The target was the sporulation protein YabP from Proteinivoraceae.

Target sequence: MSLEKQRENKEHKLVLTNQKKLEITGIEEVDSFNQEEIILVTFDNDLLAIKGEDLNVKNLSTDVGKVSIEGTVYEIIYAADKDSGKKGKGIIGKLFR

Starting minibinder sequence: GDEERKAKLALQQQMFEVYNAVLAQVRAILALGLSKEESRRRRQAVGMRHLARILELERQVEAMGSPSMDRFFDNFVDAVADLLAMN

All structures and binding effects described here were inferred by computation, not observed in experiments.

Trial 1 introduced D2→N/F72→L into the starting binder. D2, in helix 1, only grazed target K10, while F72, in helix 3, rested against target V30 and F33. The variant was predicted to bind much worse and was discarded. It could not be placed reliably on the target. Leucine may cover this hydrophobic patch less fully than an aromatic ring, although the effects of the two mutations could not be separated.

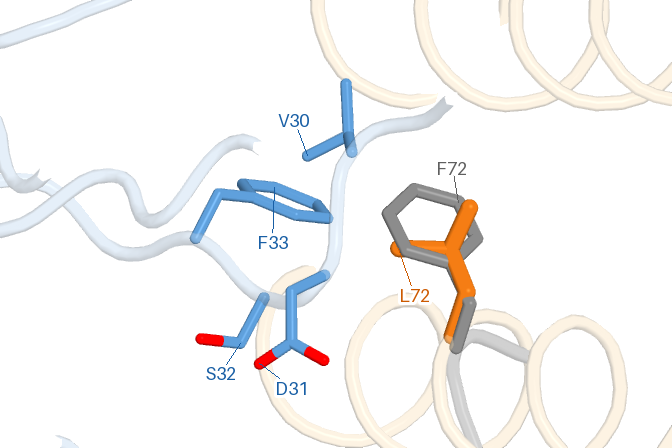
F72→L near target V30 and F33, with the variant overlaid on the earlier pose, the old side chain in gray, the new one in orange and target residues in blue. Each close-up shows one of several predicted models, with close polar atoms joined by dashes; only those that persist from model to model count as bonds in the text.

Trial 2 tested K8→A in helix 1, where the lysine formed a salt bridge with target E29. Computed binding went down sharply, and the starting binder remained the parent sequence. No dependable pose emerged. Alanine has neither the charge nor the reach to pair with a glutamate, so the salt bridge was probably an important anchor.

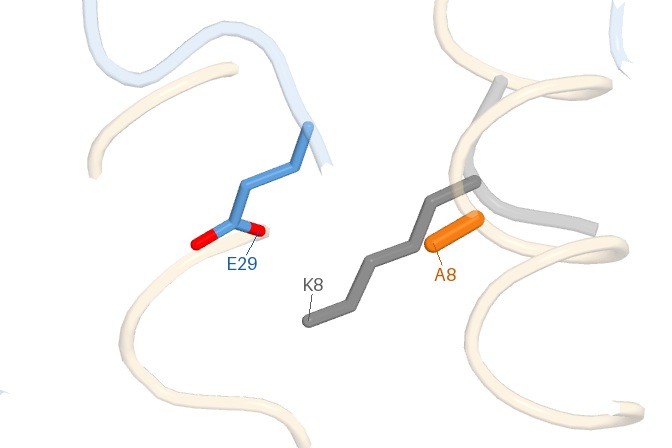
K8→A beside target E29.

Trial 3 combined F16→L/N20→D, both in helix 1. F16 lay against target V30, F33, V57 and L60, and N20 was hydrogen-bonded to target N56 and the backbone of V57. The pair was predicted to be harmful and was dropped. The variant's placement was uncertain. Leucine offers less hydrophobic surface than phenylalanine, and aspartate lacks the hydrogen-bond donor of asparagine, so either could have been responsible.

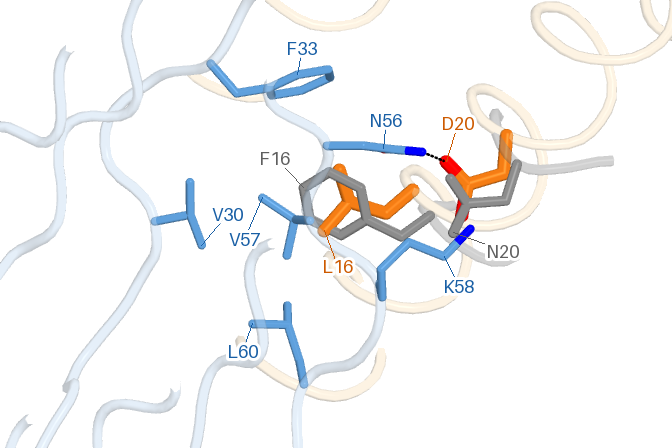
F16→L/N20→D among target V30, F33, N56, V57, K58 and L60.

In trial 4, F16→V alone replaced the ring that sat among target V30, F33, V57 and L60. This variant was far inferior by the score and was not kept. Its binding mode was also unresolved. Valine is hydrophobic but short and poorly suited to helices, and it probably could not fill the space the ring had occupied.

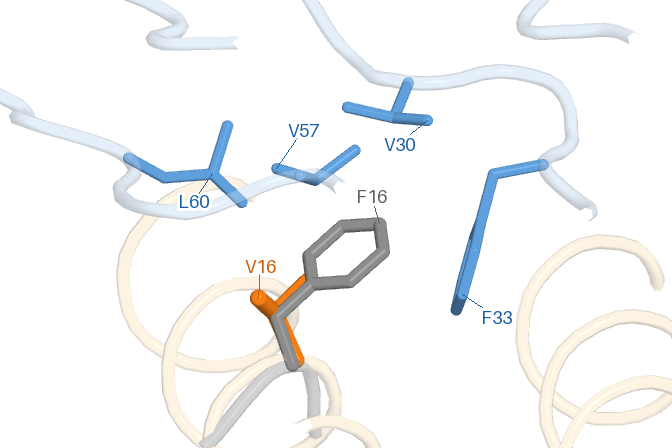
F16→V facing target V30, F33, V57 and L60.

Trial 5 made L23→R/A79→T. L23, in helix 1, had only marginal contact with target Q35 and N56, and A79, in helix 3, touched target F33. The variant was predicted to bind better and became the parent sequence. R23 lay against target N56 and formed a salt bridge with target D54, which the binder's existing R27 now also engaged. T79 contacted target F33 and N34 and hydrogen-bonded to the F33 backbone. Both new side chains plausibly suited these polar margins of the site, but neither was tested alone.

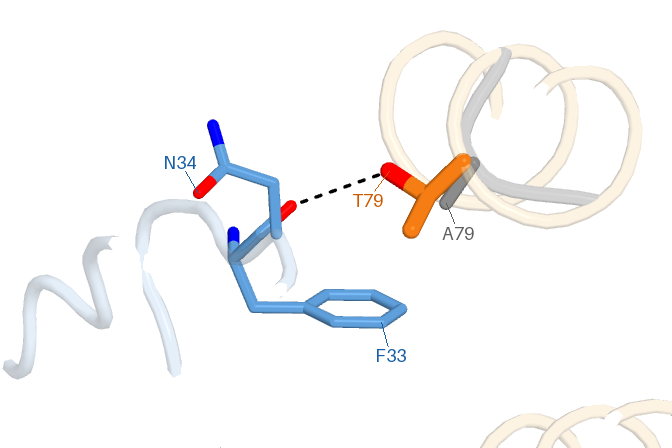
A79→T next to target F33 and N34.

Trial 6 examined N20→Y, replacing the amide that bonded to target N56 and the V57 backbone. Computed binding went down, so N20 was retained. The tyrosine leaned on N56 but made neither hydrogen bond. Binder R23 also exchanged its salt bridge with target D54 for a hydrogen bond to the backbone of target L55. A bulky ring seemed a poor substitute for a small amide able to bond directly to the target strand.

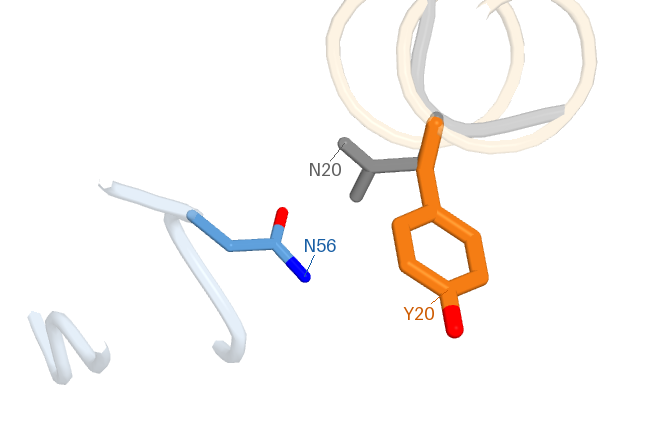
N20→Y beside target N56, with the old binder overlaid on the new pose.

The mutation in trial 7 was Q12→W, in helix 1. In the parent sequence, Q12 lay against target V30 and hydrogen-bonded to its backbone. The tryptophan variant was predicted to bind far worse and was rejected. No reliable complex was obtained. The large, rigid indole probably could not reproduce the glutamine's bond and may have crowded the target strand.

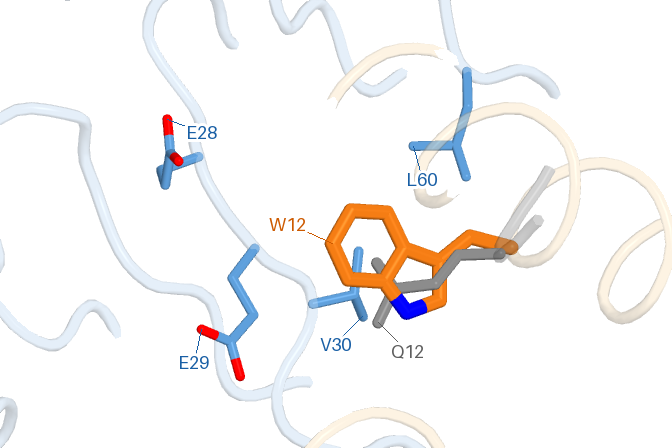
Q12→W near target E28, E29, V30 and L60.

Trial 8 changed helix 3 with S68→M/F72→Y. S68 had hydrogen-bonded to target E29, and F72 had covered target V30 and F33. The combination was predicted to be very harmful, and the parent sequence stood. The variant had no well-defined position on the target. Methionine cannot donate the serine's hydrogen bond, and tyrosine would bring a hydroxyl to a hydrophobic contact. As in trial 1, replacing F72 accompanied a large loss, but a second mutation left the cause open.

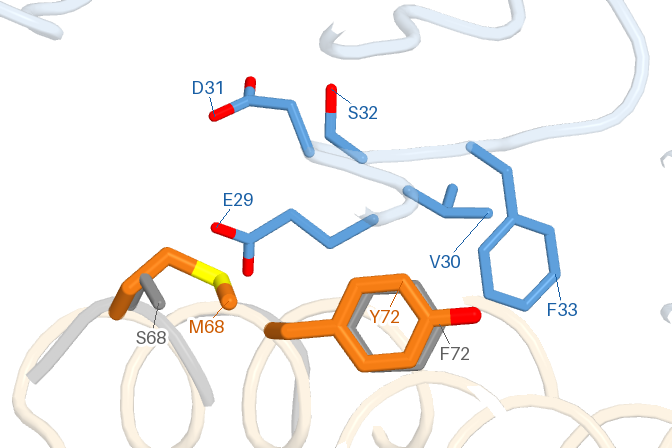
S68→M/F72→Y near target E29, V30, D31, S32 and F33, with the variant overlaid on the earlier pose.

Trial 9 introduced K36→E/L55→E into binder helix 2, where neither original residue made persistent contact with the target. Computed binding went up markedly, and this variant became the parent sequence. The glutamates made no persistent contact either, so the interface did not explain the gain. An indirect effect on the binder's fold or charge distribution was possible, and the contribution of each mutation was unknown.

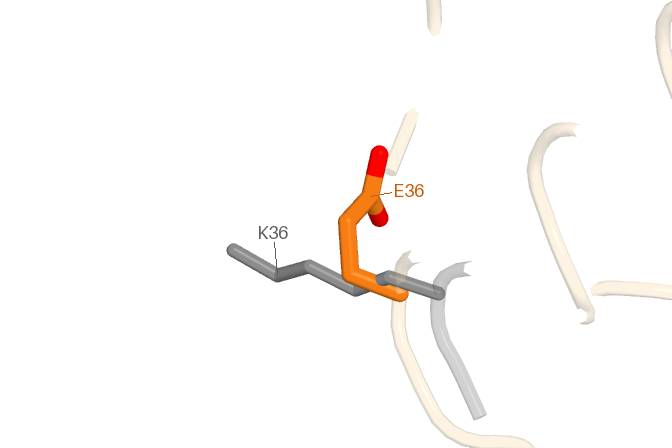
K36→E, with no target residue close enough to be drawn.

Trial 10 tested M48→E, at another helix 2 position that stayed clear of the target. The variant was superior by the score and was adopted as the parent sequence. E48 likewise did not engage the target, and binder N75 lost its packing against target F33 while keeping its bond to that residue's backbone. These contacts did not account for the improvement. The glutamate may have acted within the binder, whose helix 2 is rich in arginine.

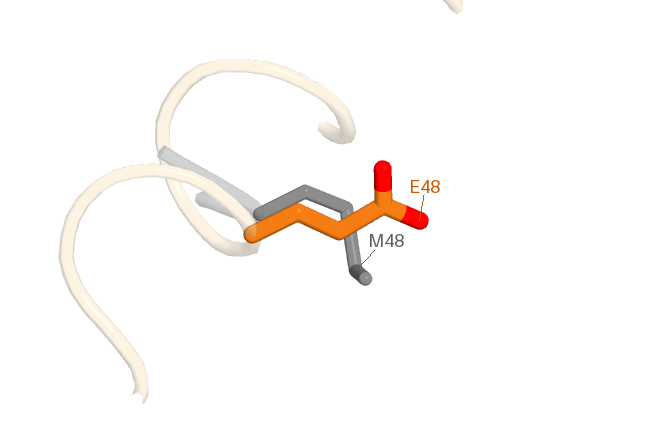
M48→E, with no target residue near enough to appear.

Trial 11 paired S39→A/T79→N. S39, in helix 2, had no lasting target contact, whereas T79 touched target F33 and N34 and bonded to the F33 backbone. Computed binding was essentially unchanged, and the mutations were not carried forward. A39 stayed off the interface, N79 reproduced the threonine's contacts, and binder N75 packed against target F33 again. One small polar side chain could apparently stand in for another at position 79.

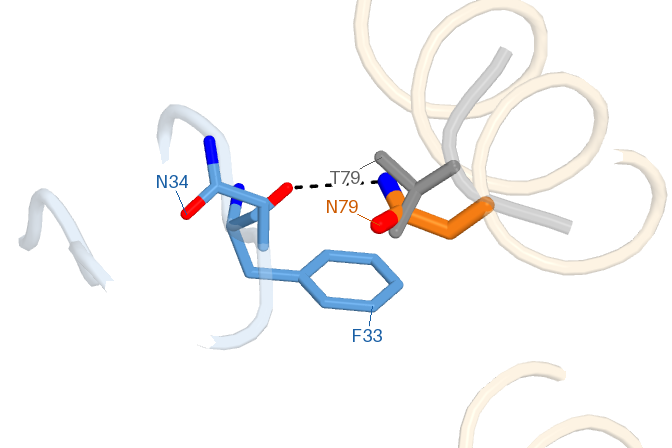
T79→N alongside target F33 and N34.

In trial 12, R27→N replaced a helix 1 arginine that formed a salt bridge with target D54. The mutation was predicted to be harmless but offered no gain, so R27 stayed. N27 had no stable target contact, and the salt bridge from binder R23 to D54 disappeared as well. Ion pairs at this edge of the site therefore seemed to contribute little, perhaps because water competed for the charges. They were thus a doubtful explanation for the gain in trial 5.

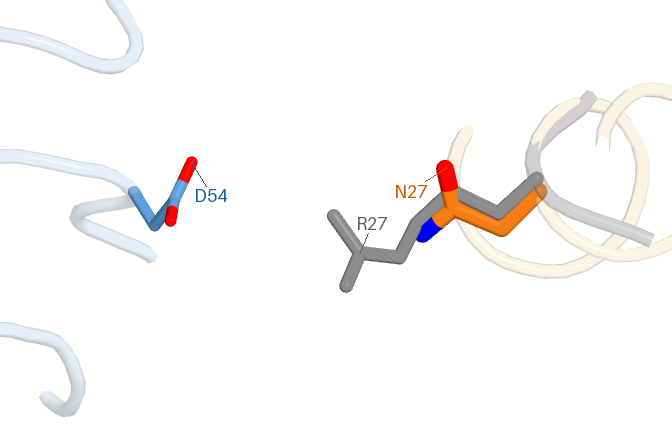
R27→N near target D54.

Trial 13 made L83→A in helix 3, where the leucine just brushed target Q35. The variant was comparable by the score, and the parent sequence was kept. A83 no longer reached the target, while binder F72 gained contact with target S32. The slight contact between leucine and a polar side chain had probably been worth little.

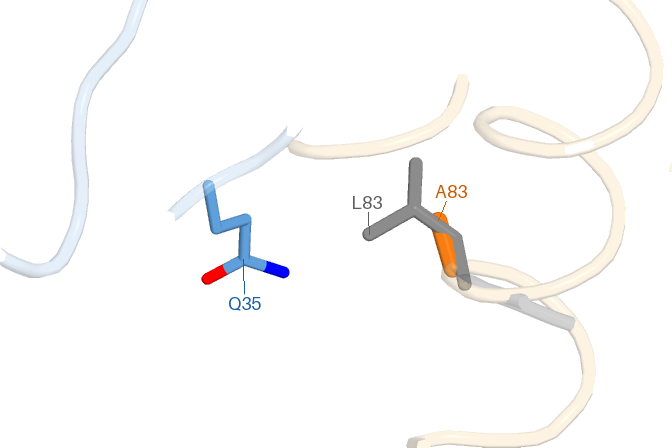
L83→A near target Q35.

Trial 14 tested G1→S at the binder's N terminus, which had no sustained contact with the target. The variant was predicted to bind about as well as the parent sequence and did not replace it. S1 also remained free of the target. Binder N20 lost its hydrogen bond to target N56, which suggested that this particular bond was dispensable and that the loss in trial 6 owed more to the V57 backbone bond or to the tyrosine's bulk.

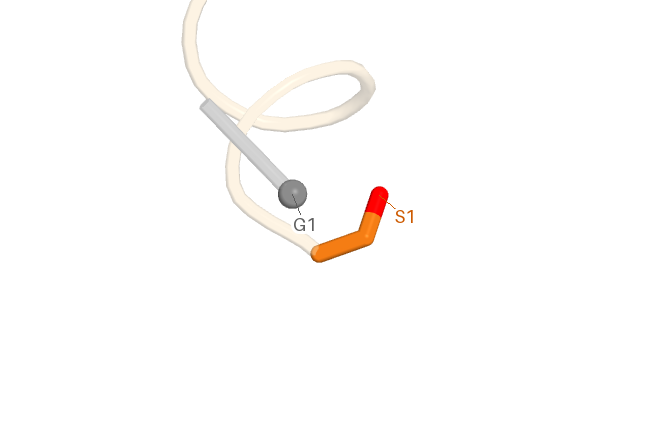
G1→S, with no target residue within drawing range.

Trial 15 combined F16→M/N75→T. F16 contacted target V30, F33, V57 and L60, while N75, in helix 3, lay against target S32 and hydrogen-bonded to the F33 backbone. Computed binding went down steeply, and both mutations were discarded. M16 still touched F33 and V57 but no longer V30 or L60. T75 packed against S32 and F33 without the backbone bond. The slimmer methionine apparently covered only part of the hydrophobic patch, although the missing bond could also have contributed.

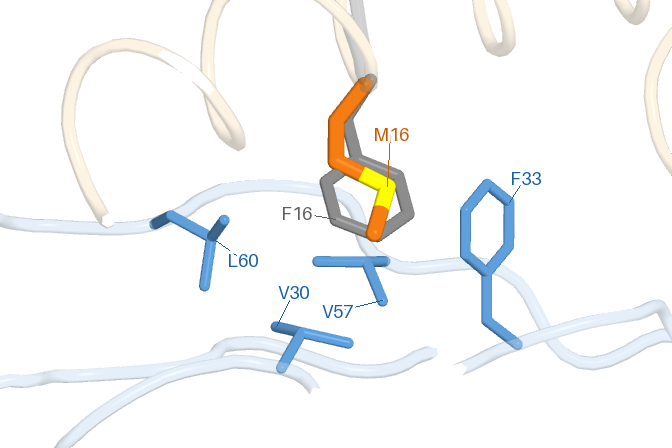
F16→M among target V30, F33, V57 and L60.

Trial 16 introduced K8→Q/F16→S, altering both the salt bridge to target E29 and the ring seated on target V30, F33, V57 and L60. The variant was much inferior by the score and was set aside. Q8 made a neutral hydrogen bond to E29, and S16 contacted only V57, bonding to its backbone. The binder shifted: its Y19 met target N56 and its F72 met target D31 and S32, while its L9, S68 and F76 lost contact with target E28, E29 and F33, respectively. The new hydrogen bonds probably could not compensate for losing both an ion pair and a large hydrophobic contact, in line with trials 2 and 4.

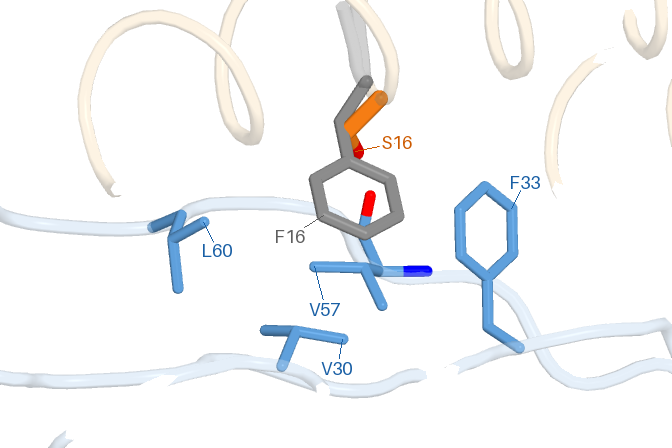
F16→S facing target V30, F33, V57 and L60.

Trial 17 made R27→K/T79→V. R27 was paired with target D54, and T79 touched target F33 and N34 while bonding to the F33 backbone. Together the mutations were predicted to be neutral, leaving the parent sequence in place. K27 preserved the salt bridge. V79, similar in shape to threonine but without its hydroxyl, kept the packing and lost the hydrogen bond. Taken with trial 11, this suggested that modest bulk was sufficient at position 79, with or without a polar group.

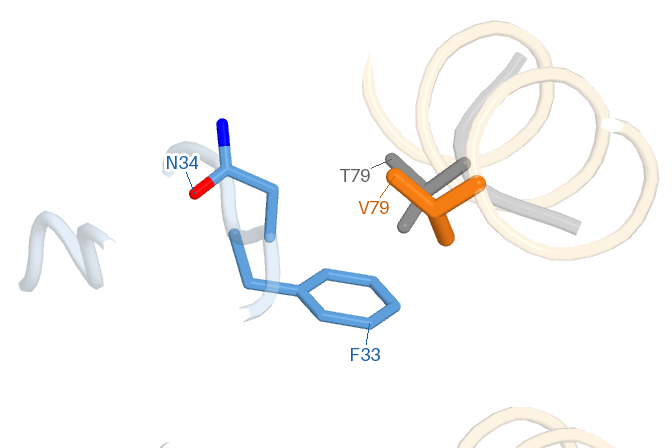
T79→V next to target F33 and N34.

Trial 18 tested R5→H/Y19→T in helix 1. R5 lay along target E28 and F43 and hydrogen-bonded to the backbone of target T62, while Y19 rested on target F33. The variant was predicted to bind worse and was not adopted. H5 touched E28 and bonded to its backbone but reached neither F43 nor T62, and T19 still contacted F33. Binder K6, L9 and Q12 lost packing against target T62, E28 and V30, respectively, though L9, N20 and F72 gained contacts with target E29, the K58 backbone and D31. The shorter histidine may have loosened the start of helix 1, but the smaller side chain at position 19 could have shared the responsibility.

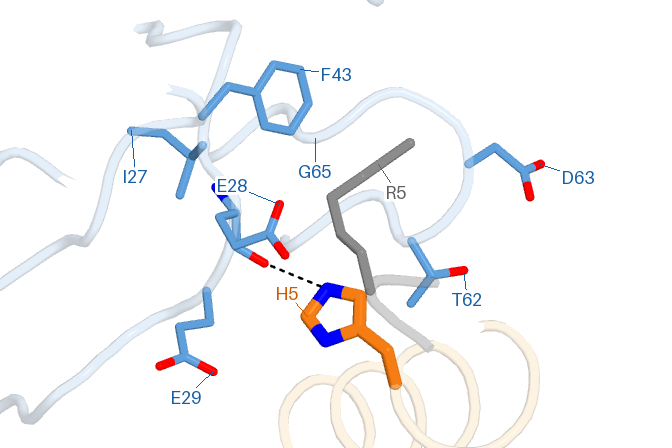
R5→H among target I27, E28, E29, F43, T62, D63 and G65.

The best design overall came from trial 10 and carried L23→R/K36→E/M48→E/L55→E/A79→T. It was predicted to bind much better than the starting binder, with a confidently modelled interface.

Final sequence: GDEERKAKLALQQQMFEVYNAVRAQVRAILALGLSEEESRRRRQAVGERHLARIEELERQVEAMGSPSMDRFFDNFVDTVADLLAMN

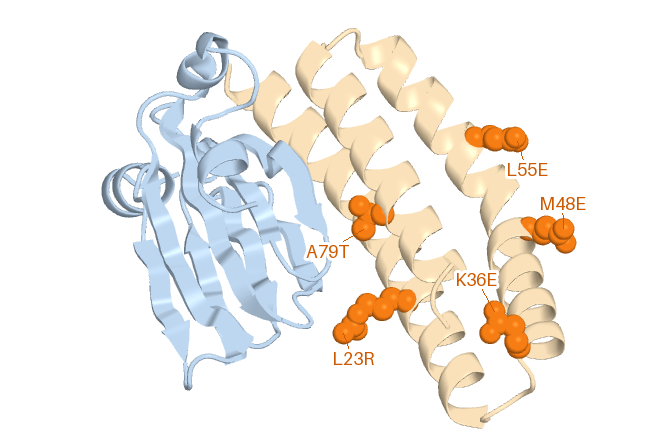
The final complex, with the target in pale blue, the binder in pale orange and the side chains that differ from the start as orange spheres.

For this target, the predictions favored a binder that covered the hydrophobic patch of V30, F33, V57 and L60 with large nonpolar side chains. Binder F16 appeared central, since every variant that replaced it fared worse, and it was supported by F72, Y19 and F76 around target F33. Around this core, the predictions favored a positive charge at binder position 8 for target E29, and amides at positions 12 and 20 for the backbone of target V30 and V57. They also supported keeping R5, S68, F72 and N75, although these were only changed in pairs.

At the margins, binder position 79 accepted threonine, asparagine or valine, position 83 tolerated alanine, and the salt bridges to target D54 appeared optional. Glutamates in helix 2, away from the target, were favored for reasons the contacts did not reveal. The main changes to avoid, according to the predictions, were shrinking F16, removing the charge of K8, and putting bulky aromatic rings in place of Q12 or N20.